Designing a minibinder for CarD

CarD is a bacterial transcription factor that binds RNA polymerase, and the version here comes from Eubacteriales. The site is a largely hydrophobic surface formed by several strands, bordered by a loop and by helices bearing charged side chains.

Target sequence: MFHVGDKVVYPMHGAGIIESIEDREVFCKRSRYYIIKMILGQIKVMVPIDKAGAIGIRKITDMEGYDQVMRILSGNYKIMDKKWNKRYRENEAKLKEGNINDIAEIVNYLNYMNKKGKLSTGEKKMLVQSRQMLVSELALIKNVCYEEMERDVDKILNICEL

Starting binder, 89 residues: SEEEREARILEEIIKEAEKRMEEYEKKKLSKKEKVEALKKLLRKFIKEHPELSKPENQINLFTKLQLVVLGSLSEKDMKEIVKVVEEAN

Here is the predicted structure of the unmutated complex.
């Protein structure tokens, strides 16, 4: 059960804040909803309380989790399967699970491969999506705006270019 | 299972809606044009998969579609788009 003010992650879509819990009628059926203000796009989405678990909504991690992500992004990427279709499916599954360390590993790998010009169109989209998810969560952990955290992450990911 | 198949169909619809919204933004379609295009898309999927009109699927579609459309369209526009599902009942 989440509460108003809780900072949460909606898998595949990033982090947001529980703004309210409301009784709403959708398709002539009244139900209780979390109203979540998403950082990306500044939209408010309605999530049925009884589906939040199945969707995989979770609280953001803590500063220890933040520090671990920063260690991942600063380090060498993990080698992934060379076969595009297997790699894509595995990474897609990890993004749906929403574990922040897995998301950080995906961002680190895909960013490196993008610099080498070796990403498919689908993987370029995956890089954008995974990076947005990661940055939005990190921003809420640090209580900074998305753009500030995005610049910090970009600096870490680009350090090896120098 | 039947639930897994329906979830896959919903995921396919959401992916197609995302793709279409990207195309509509590049073409600079008006809000009205986007609404009508998405309604046409949903009518097509409901015709092909009438089980999407089940109440559980209606709610799941509404929940996921919010993340696709609300960055560009209003809540009122969103409700108009999803009424296509309700009308199929």
């Amino acid at each position: 059960m989440f509460h108003v003010g809780d900072k949460v992650v909606y898998p595949m879509h990033g982090a947001g804040i529980i703004e309210s819990i409301e009784d709403r009628e959708v398709f002539c059926k009244r139900s209780r909803y979390y109203i979540i203000k998403m950082i990306l796009g500044q939209i408010k989405v309605m999530v049925p309380i009884d589906k939040a678990g199945a969707i995989g909504i979770r609280k953001i991690t803590d500063m220890e989790g933040y520090d671990q992500v920063m260690r991942i992004l600063s380090g060498n990427y993990k080698i992934m399967d060379k076969k595009w279709n297997k790699r894509y499916r595995e990474n897609e599954a990890k993004l749906k699970e929403g574990n922040i360390n897995d998301i950080a590993e995906i961002v680190n790998y895909l960013n490196y491969m993008n610099k080498k010009g070796k990403l498919s169109t689908g993987e370029k989209k995956m890089l954008v999506q995974s990076r947005q998810m990661l940055v939005s969560e990190l921003a809420l952990i640090k209580n900074v705006c998305y753009e500030e955290m995005e610049r910090d992450v970009d600096k870490i990911l680009n350090i090896c270019e120098l | 299972s039947e639930e897994e198949r329906e979830a896959r169909i919903l995921e396919e619809i959401i992916k197609e809606a995302e793709k279409r919204m990207e195309e509509y933004e590049k073409k600079k379609l008006s809000k009205k044009e986007k609404v009508e295009a998405l309604k046409k898309l949903l009518r097509k999927f409901i015709k092909e998969h009438p089980e999407l009109s089940k109440p559980e699927n209606q709610i799941n579609l509404f929940t996921k579609l919010q993340l696709v459309v609300l960055g560009s369209l209003s809540e009122k526009d969103m409700k108009e788009i999803v009424k296509v599902v309700e009308e199929a009942n």

The binder's third helix lies across the strands, with its F62, Q66, L67 and L70 facing the target. Its fourth helix meets the target's loop residue F27, while its first helix forms salt bridges. Every complex described here is a computed model, so the outcomes are predictions rather than measurements. Each candidate makes one or more replacements in the parent, the best binder so far.

1. G71->K ranks better than the starting design and becomes the parent. In the loop after the third helix, lysine only grazes target I43, as glycine did. New packing appears elsewhere, between binder T63 and target P48 and between binder V85 and target F27, so the benefit may be indirect.

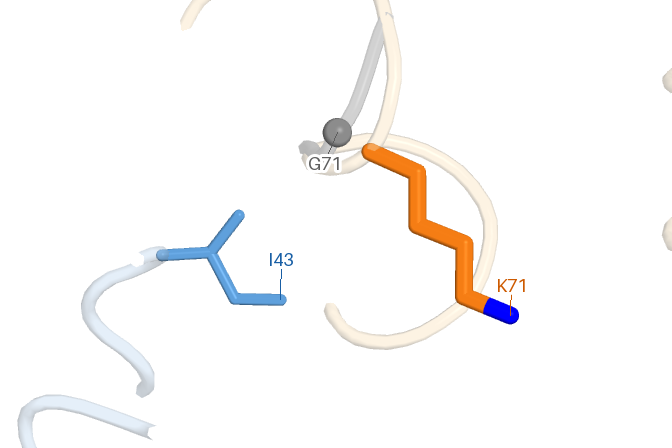
G71->K beside target I43, with the old residue in gray, the new one in orange and the target in blue. The close-ups each come from a single predicted structure, whose polar contacts are dashed; the text follows the consensus of the predictions, so the two can differ.

2. Q66->S comes out far behind in the prediction. In the third helix, glutamine rests against target V45 and M46 and hydrogen-bonds to the M46 backbone. With serine, the binder has no reliable modeled position, plausibly because this side chain is too short to reach the strand.

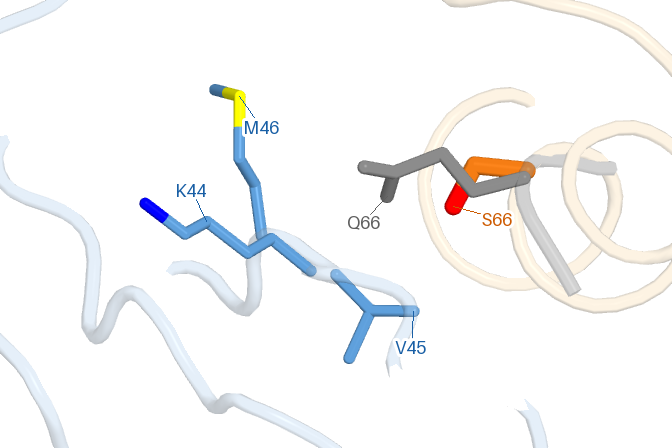
Q66->S with target K44, V45 and M46.

3. E56->V/L67->I ranks far worse. Binder position 56 only brushes target K51 before and after. At 67, isoleucine keeps leucine's contacts with target Y10 and H13 but loses V45, and binder N60 loses its hydrogen bond to target K51. Branching near the backbone may fit poorly at 67, though either replacement could be responsible.

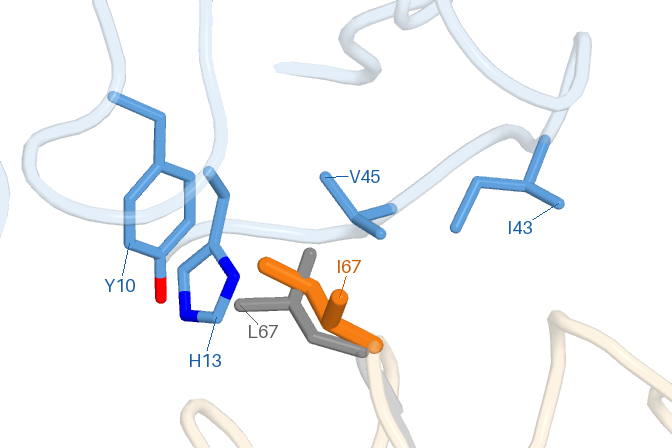
L67->I among target Y10, H13, I43 and V45.

4. T63->M/L70->W is predicted to weaken binding. Methionine keeps threonine's contact with target P48 and adds K51 and I55. Where leucine packed only against target I43, tryptophan also reaches H13, M38, L40 and G41, and its backbone hydrogen-bonds to the target's. Binder I59, however, trades target V26 and K51 for K29, suggesting that the added bulk shifts the helix. More contact need not mean a better fit.

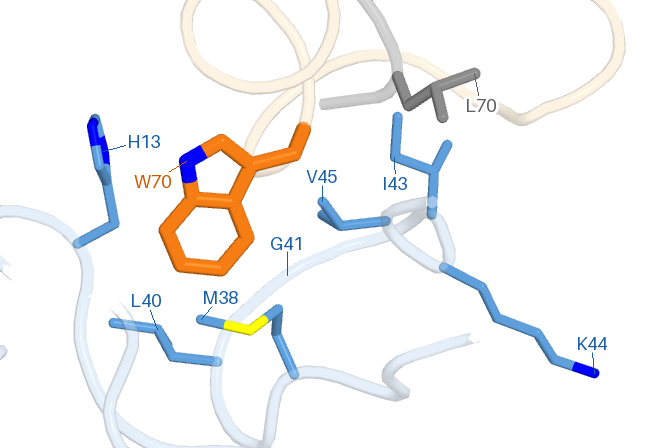
L70->W with target H13, M38, L40, G41 and I43.

5. E11->Q/L70->E falls far behind the parent in the prediction. In the first helix, glutamine gives up the salt bridge to target K96. At 70, glutamate scarcely reaches target I43, and binder I59 and F62 both lose target V26. A charge beside a hydrophobic side chain is probably costly, but this pair does not separate the two effects.

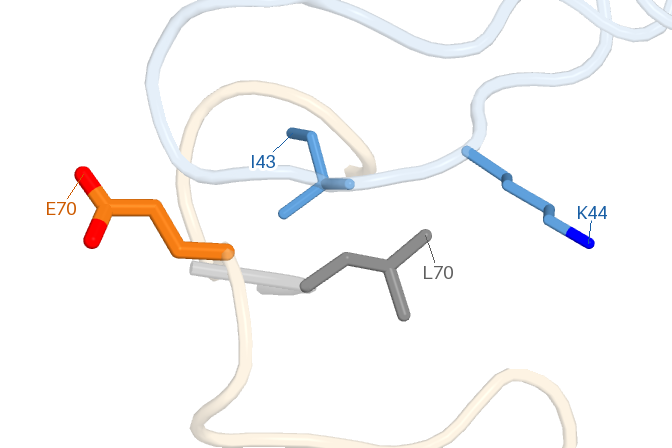
L70->E near target I43 and K44.

6. F62->M ranks about the same, and the parent stays. Phenylalanine touches target V26, F27 and M46, whereas methionine keeps only F27. New contacts with target K29, including a salt bridge from binder E56, may make up the difference.

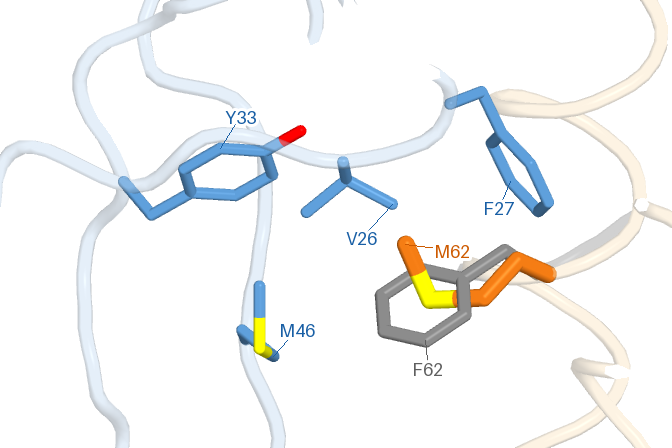
F62->M with target V26, F27, Y33 and M46.

7. Q58->R/Q66->H ranks far worse. In the parent, binder Q58 leans on target F27 and binder Q66 bonds to the backbone of target M46. This candidate cannot be placed on the target with confidence. The resemblance to the serine result points to position 66, although arginine may contribute.

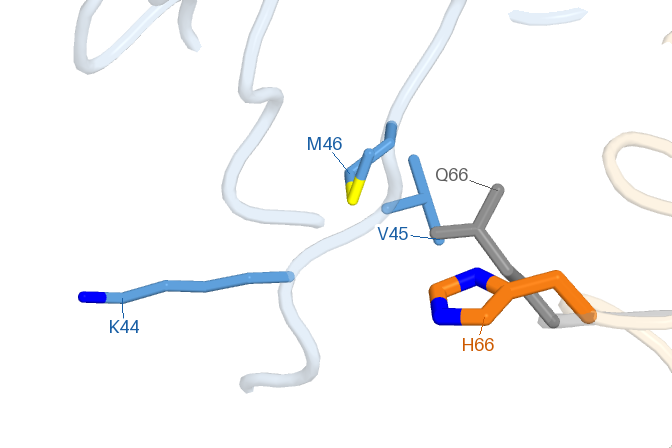
Q66->H beside target K44, V45 and M46.

8. Q66->Y is predicted to weaken binding greatly, and no dependable complex emerges. Tyrosine can form hydrogen bonds, but its rigid ring probably cannot put the hydroxyl where glutamine's amide meets the backbone of target M46.

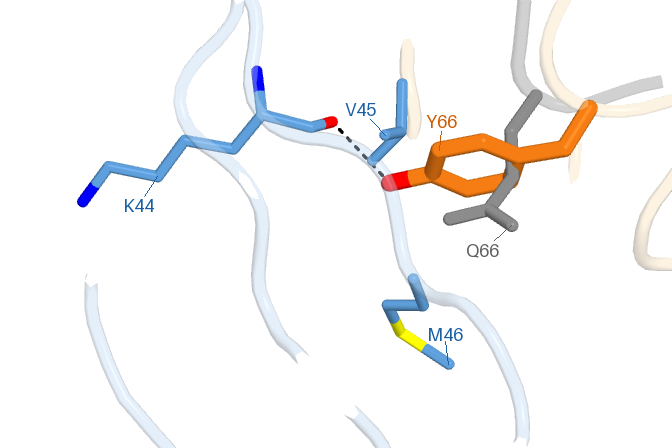
Q66->Y alongside target K44, V45 and M46.

9. E11->D leaves the prediction essentially level and is not kept. Aspartate preserves the charge, but the shorter side chain loses the salt bridge to target K96 and finds no stable partner. That bridge seems to matter little, which casts more suspicion on L70->E in candidate 5.

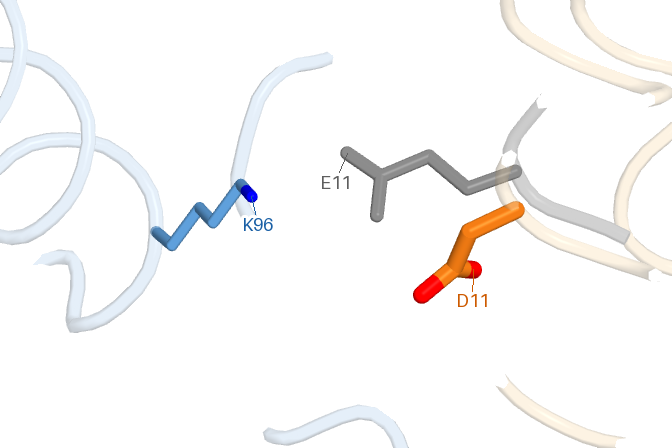
E11->D and target K96.

10. L67->F is predicted to strengthen binding and is carried forward. The ring retains leucine's contacts with target Y10, H13 and V45 and extends to M38 and I43, apparently filling this mostly nonpolar pocket more completely. Elsewhere, binder E86 gains a hydrogen bond to the backbone of target F27, while binder I59 and T63 lose their packing against target V26 and P48, respectively.

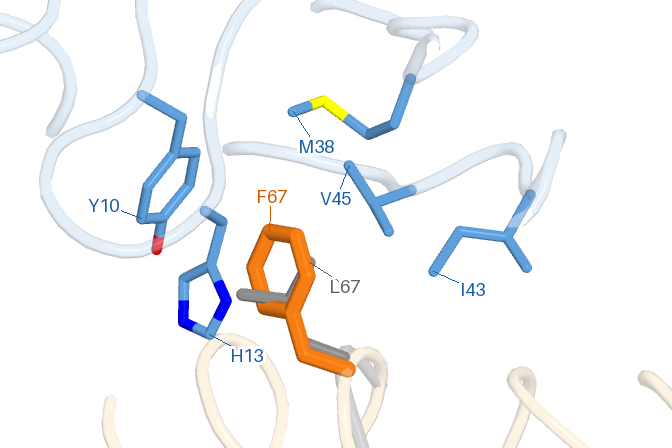
L67->F among target Y10, H13, M38, I43 and V45.

11. V82->W, in the fourth helix, ranks worse. Both side chains lie against target F27, but with tryptophan, binder V85 loses its packing there and binder E86 loses its hydrogen bond. Binder F62 also parts from target M46. The large ring probably crowds out its neighbors.

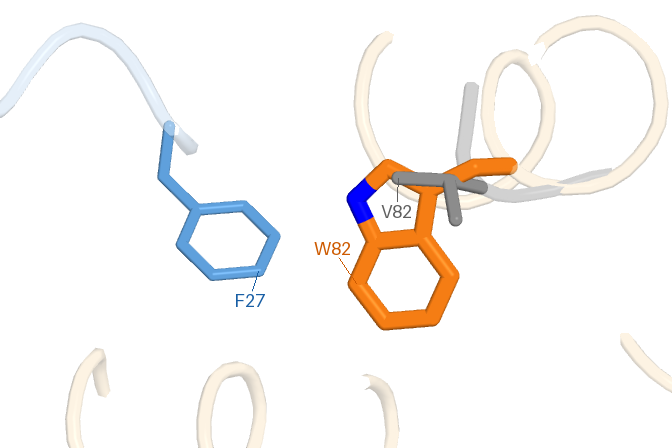
V82->W next to target F27.

12. K31->R/T63->I comes out ahead in the prediction, and both replacements join the parent. Position 31, in the second helix, makes no lasting target contact with either residue. At 63, threonine only skimmed the surface, while isoleucine settles against target P48 and I55. This hydrophobic match is the likelier source of the gain, though neither replacement is tested alone.

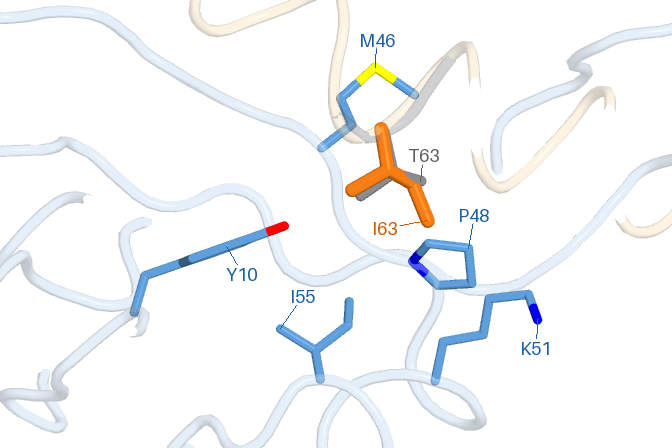
T63->I with target Y10, M46, P48, K51 and I55.

13. Q66->W ranks far worse than the new parent. Tryptophan still covers target V45 and M46, but its hydrogen bond goes to the backbone of target K44 instead of M46. Together with the other replacements here, this suggests that the strand needs glutamine's particular reach and geometry.

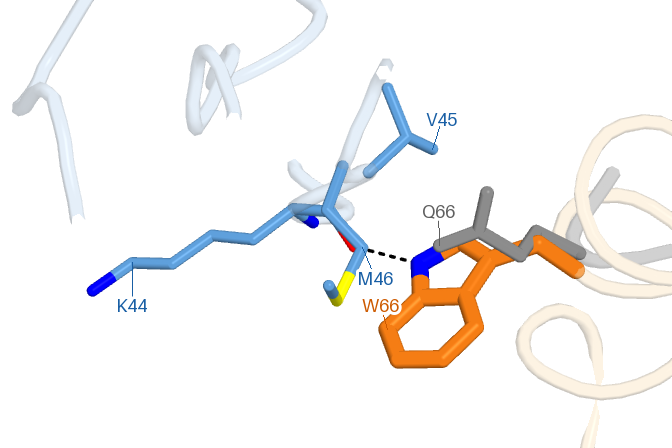
Q66->W with target K44, V45 and M46.

14. F67->Y is predicted to weaken binding sharply. Tyrosine touches the same target residues as phenylalanine, so the contacts do not explain the drop. One possibility is that the added hydroxyl is shut away from water without a hydrogen-bond partner.

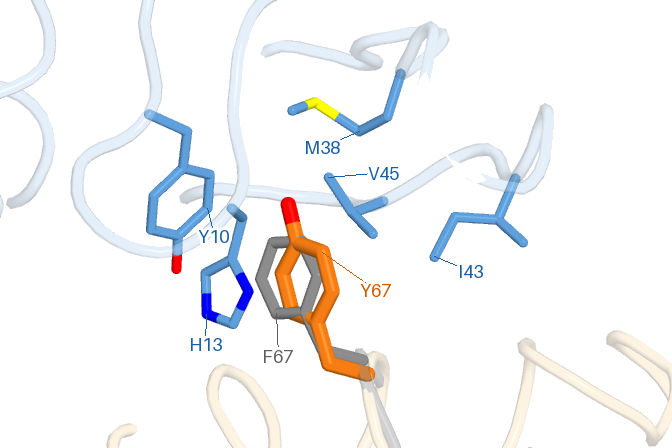
F67->Y among target Y10, H13, M38, I43 and V45.

15. E56->Q/F67->M comes out behind in the prediction. Neutral glutamine loses the salt bridge that E56 makes to target K51 in this parent. Methionine holds target Y10, H13 and V45 but not M38 or I43, much as leucine did, and binder E86 loses its hydrogen bond to target F27. Both replacements could contribute.

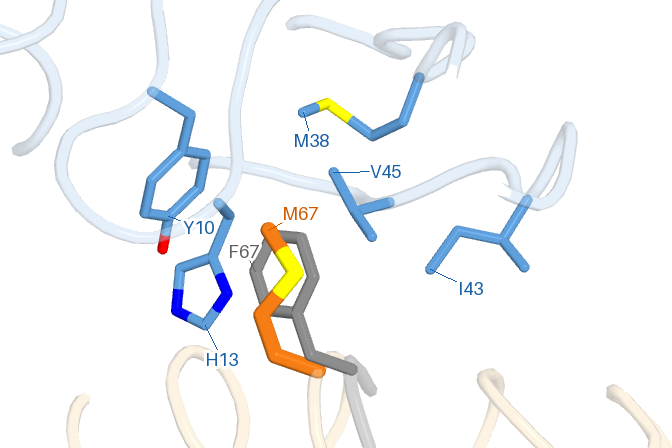
F67->M with target Y10, H13, M38, I43 and V45.

16. I63->E/F67->Y ranks far worse. Glutamate keeps target I55 and hydrogen-bonds to Y10 but loses P48, while tyrosine loses target M38. Binder E56 and N60 also let go of target K51. Since tyrosine alone causes a large drop, glutamate's effect is unclear, but its new bond does not rescue the design.

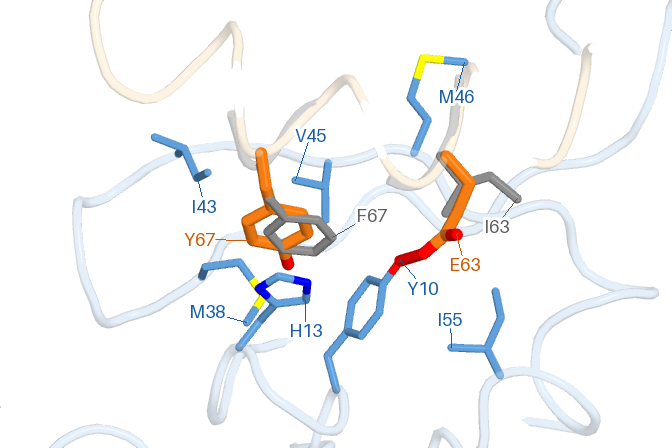
I63->E/F67->Y with target Y10, H13, M38, I43, V45, M46 and I55.

17. E11->V/F67->V lands far behind in the prediction. Valine at 11 cannot form the salt bridge to target K96, valine at 67 reaches only target H13, and binder N60 loses its bond to target K51. Because losing that bridge made little difference in candidate 9, an underfilled pocket at 67 is the more probable cause.

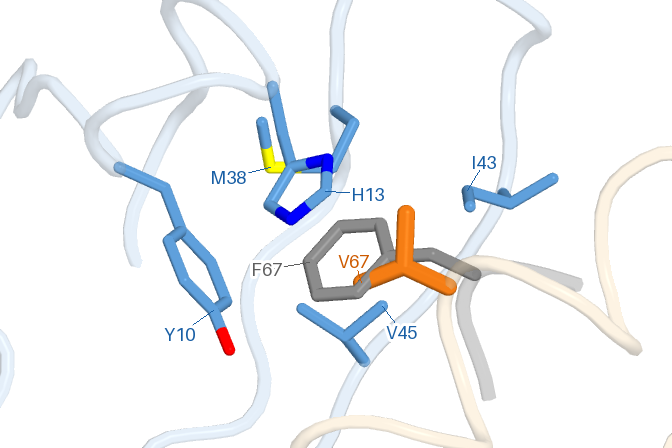
F67->V among target Y10, H13, M38, I43 and V45.

The best design is candidate 12, which carries K31->R/T63->I/L67->F/G71->K relative to the start. It ranks far better than the starting binder, and its interface is predicted with confidence.

Final sequence: SEEEREARILEEIIKEAEKRMEEYEKKKLSRKEKVEALKKLLRKFIKEHPELSKPENQINLFIKLQFVVLKSLSEKDMKEIVKVVEEAN

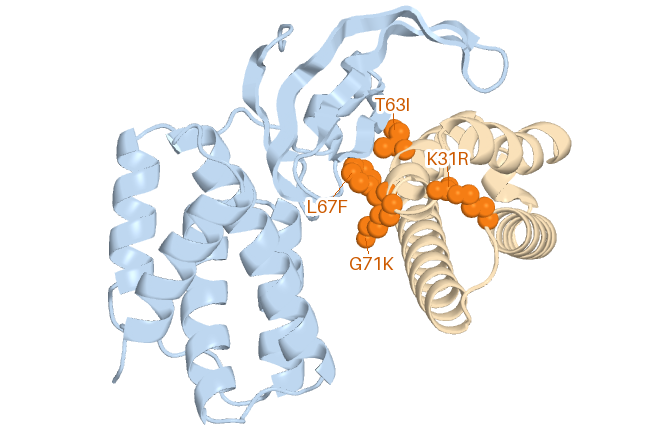
The final complex, with the target in pale blue, the binder in pale orange and the side chains that differ from the start as orange spheres.

For this target, the predictions favor a helix laid across the strands and anchored by binder positions 66 and 67. Position 66 calls for glutamine, bonded to the backbone of target M46, and every smaller or aromatic alternative tried ranks far worse. Position 67 does best with phenylalanine, which spans target Y10, H13, M38, I43 and V45. Tyrosine is strongly disfavored there, and designs with smaller hydrophobic residues trail.

Around these anchors, the favored binder has isoleucine at 63 against target P48 and I55, and leucine at 70 against target I43, though both preferences rest on paired replacements. Lysine is preferred to glycine at 71. Binder Q58, F62, V82, V85 and E86 surround target F27, with methionine tolerated at 62. Among the polar contacts, binder E56 and N60 hold target K51, while the salt bridge from binder E11 appears dispensable. The predictions argue against tryptophan at binder position 82 and, less directly, against extra bulk or a negative charge at 70.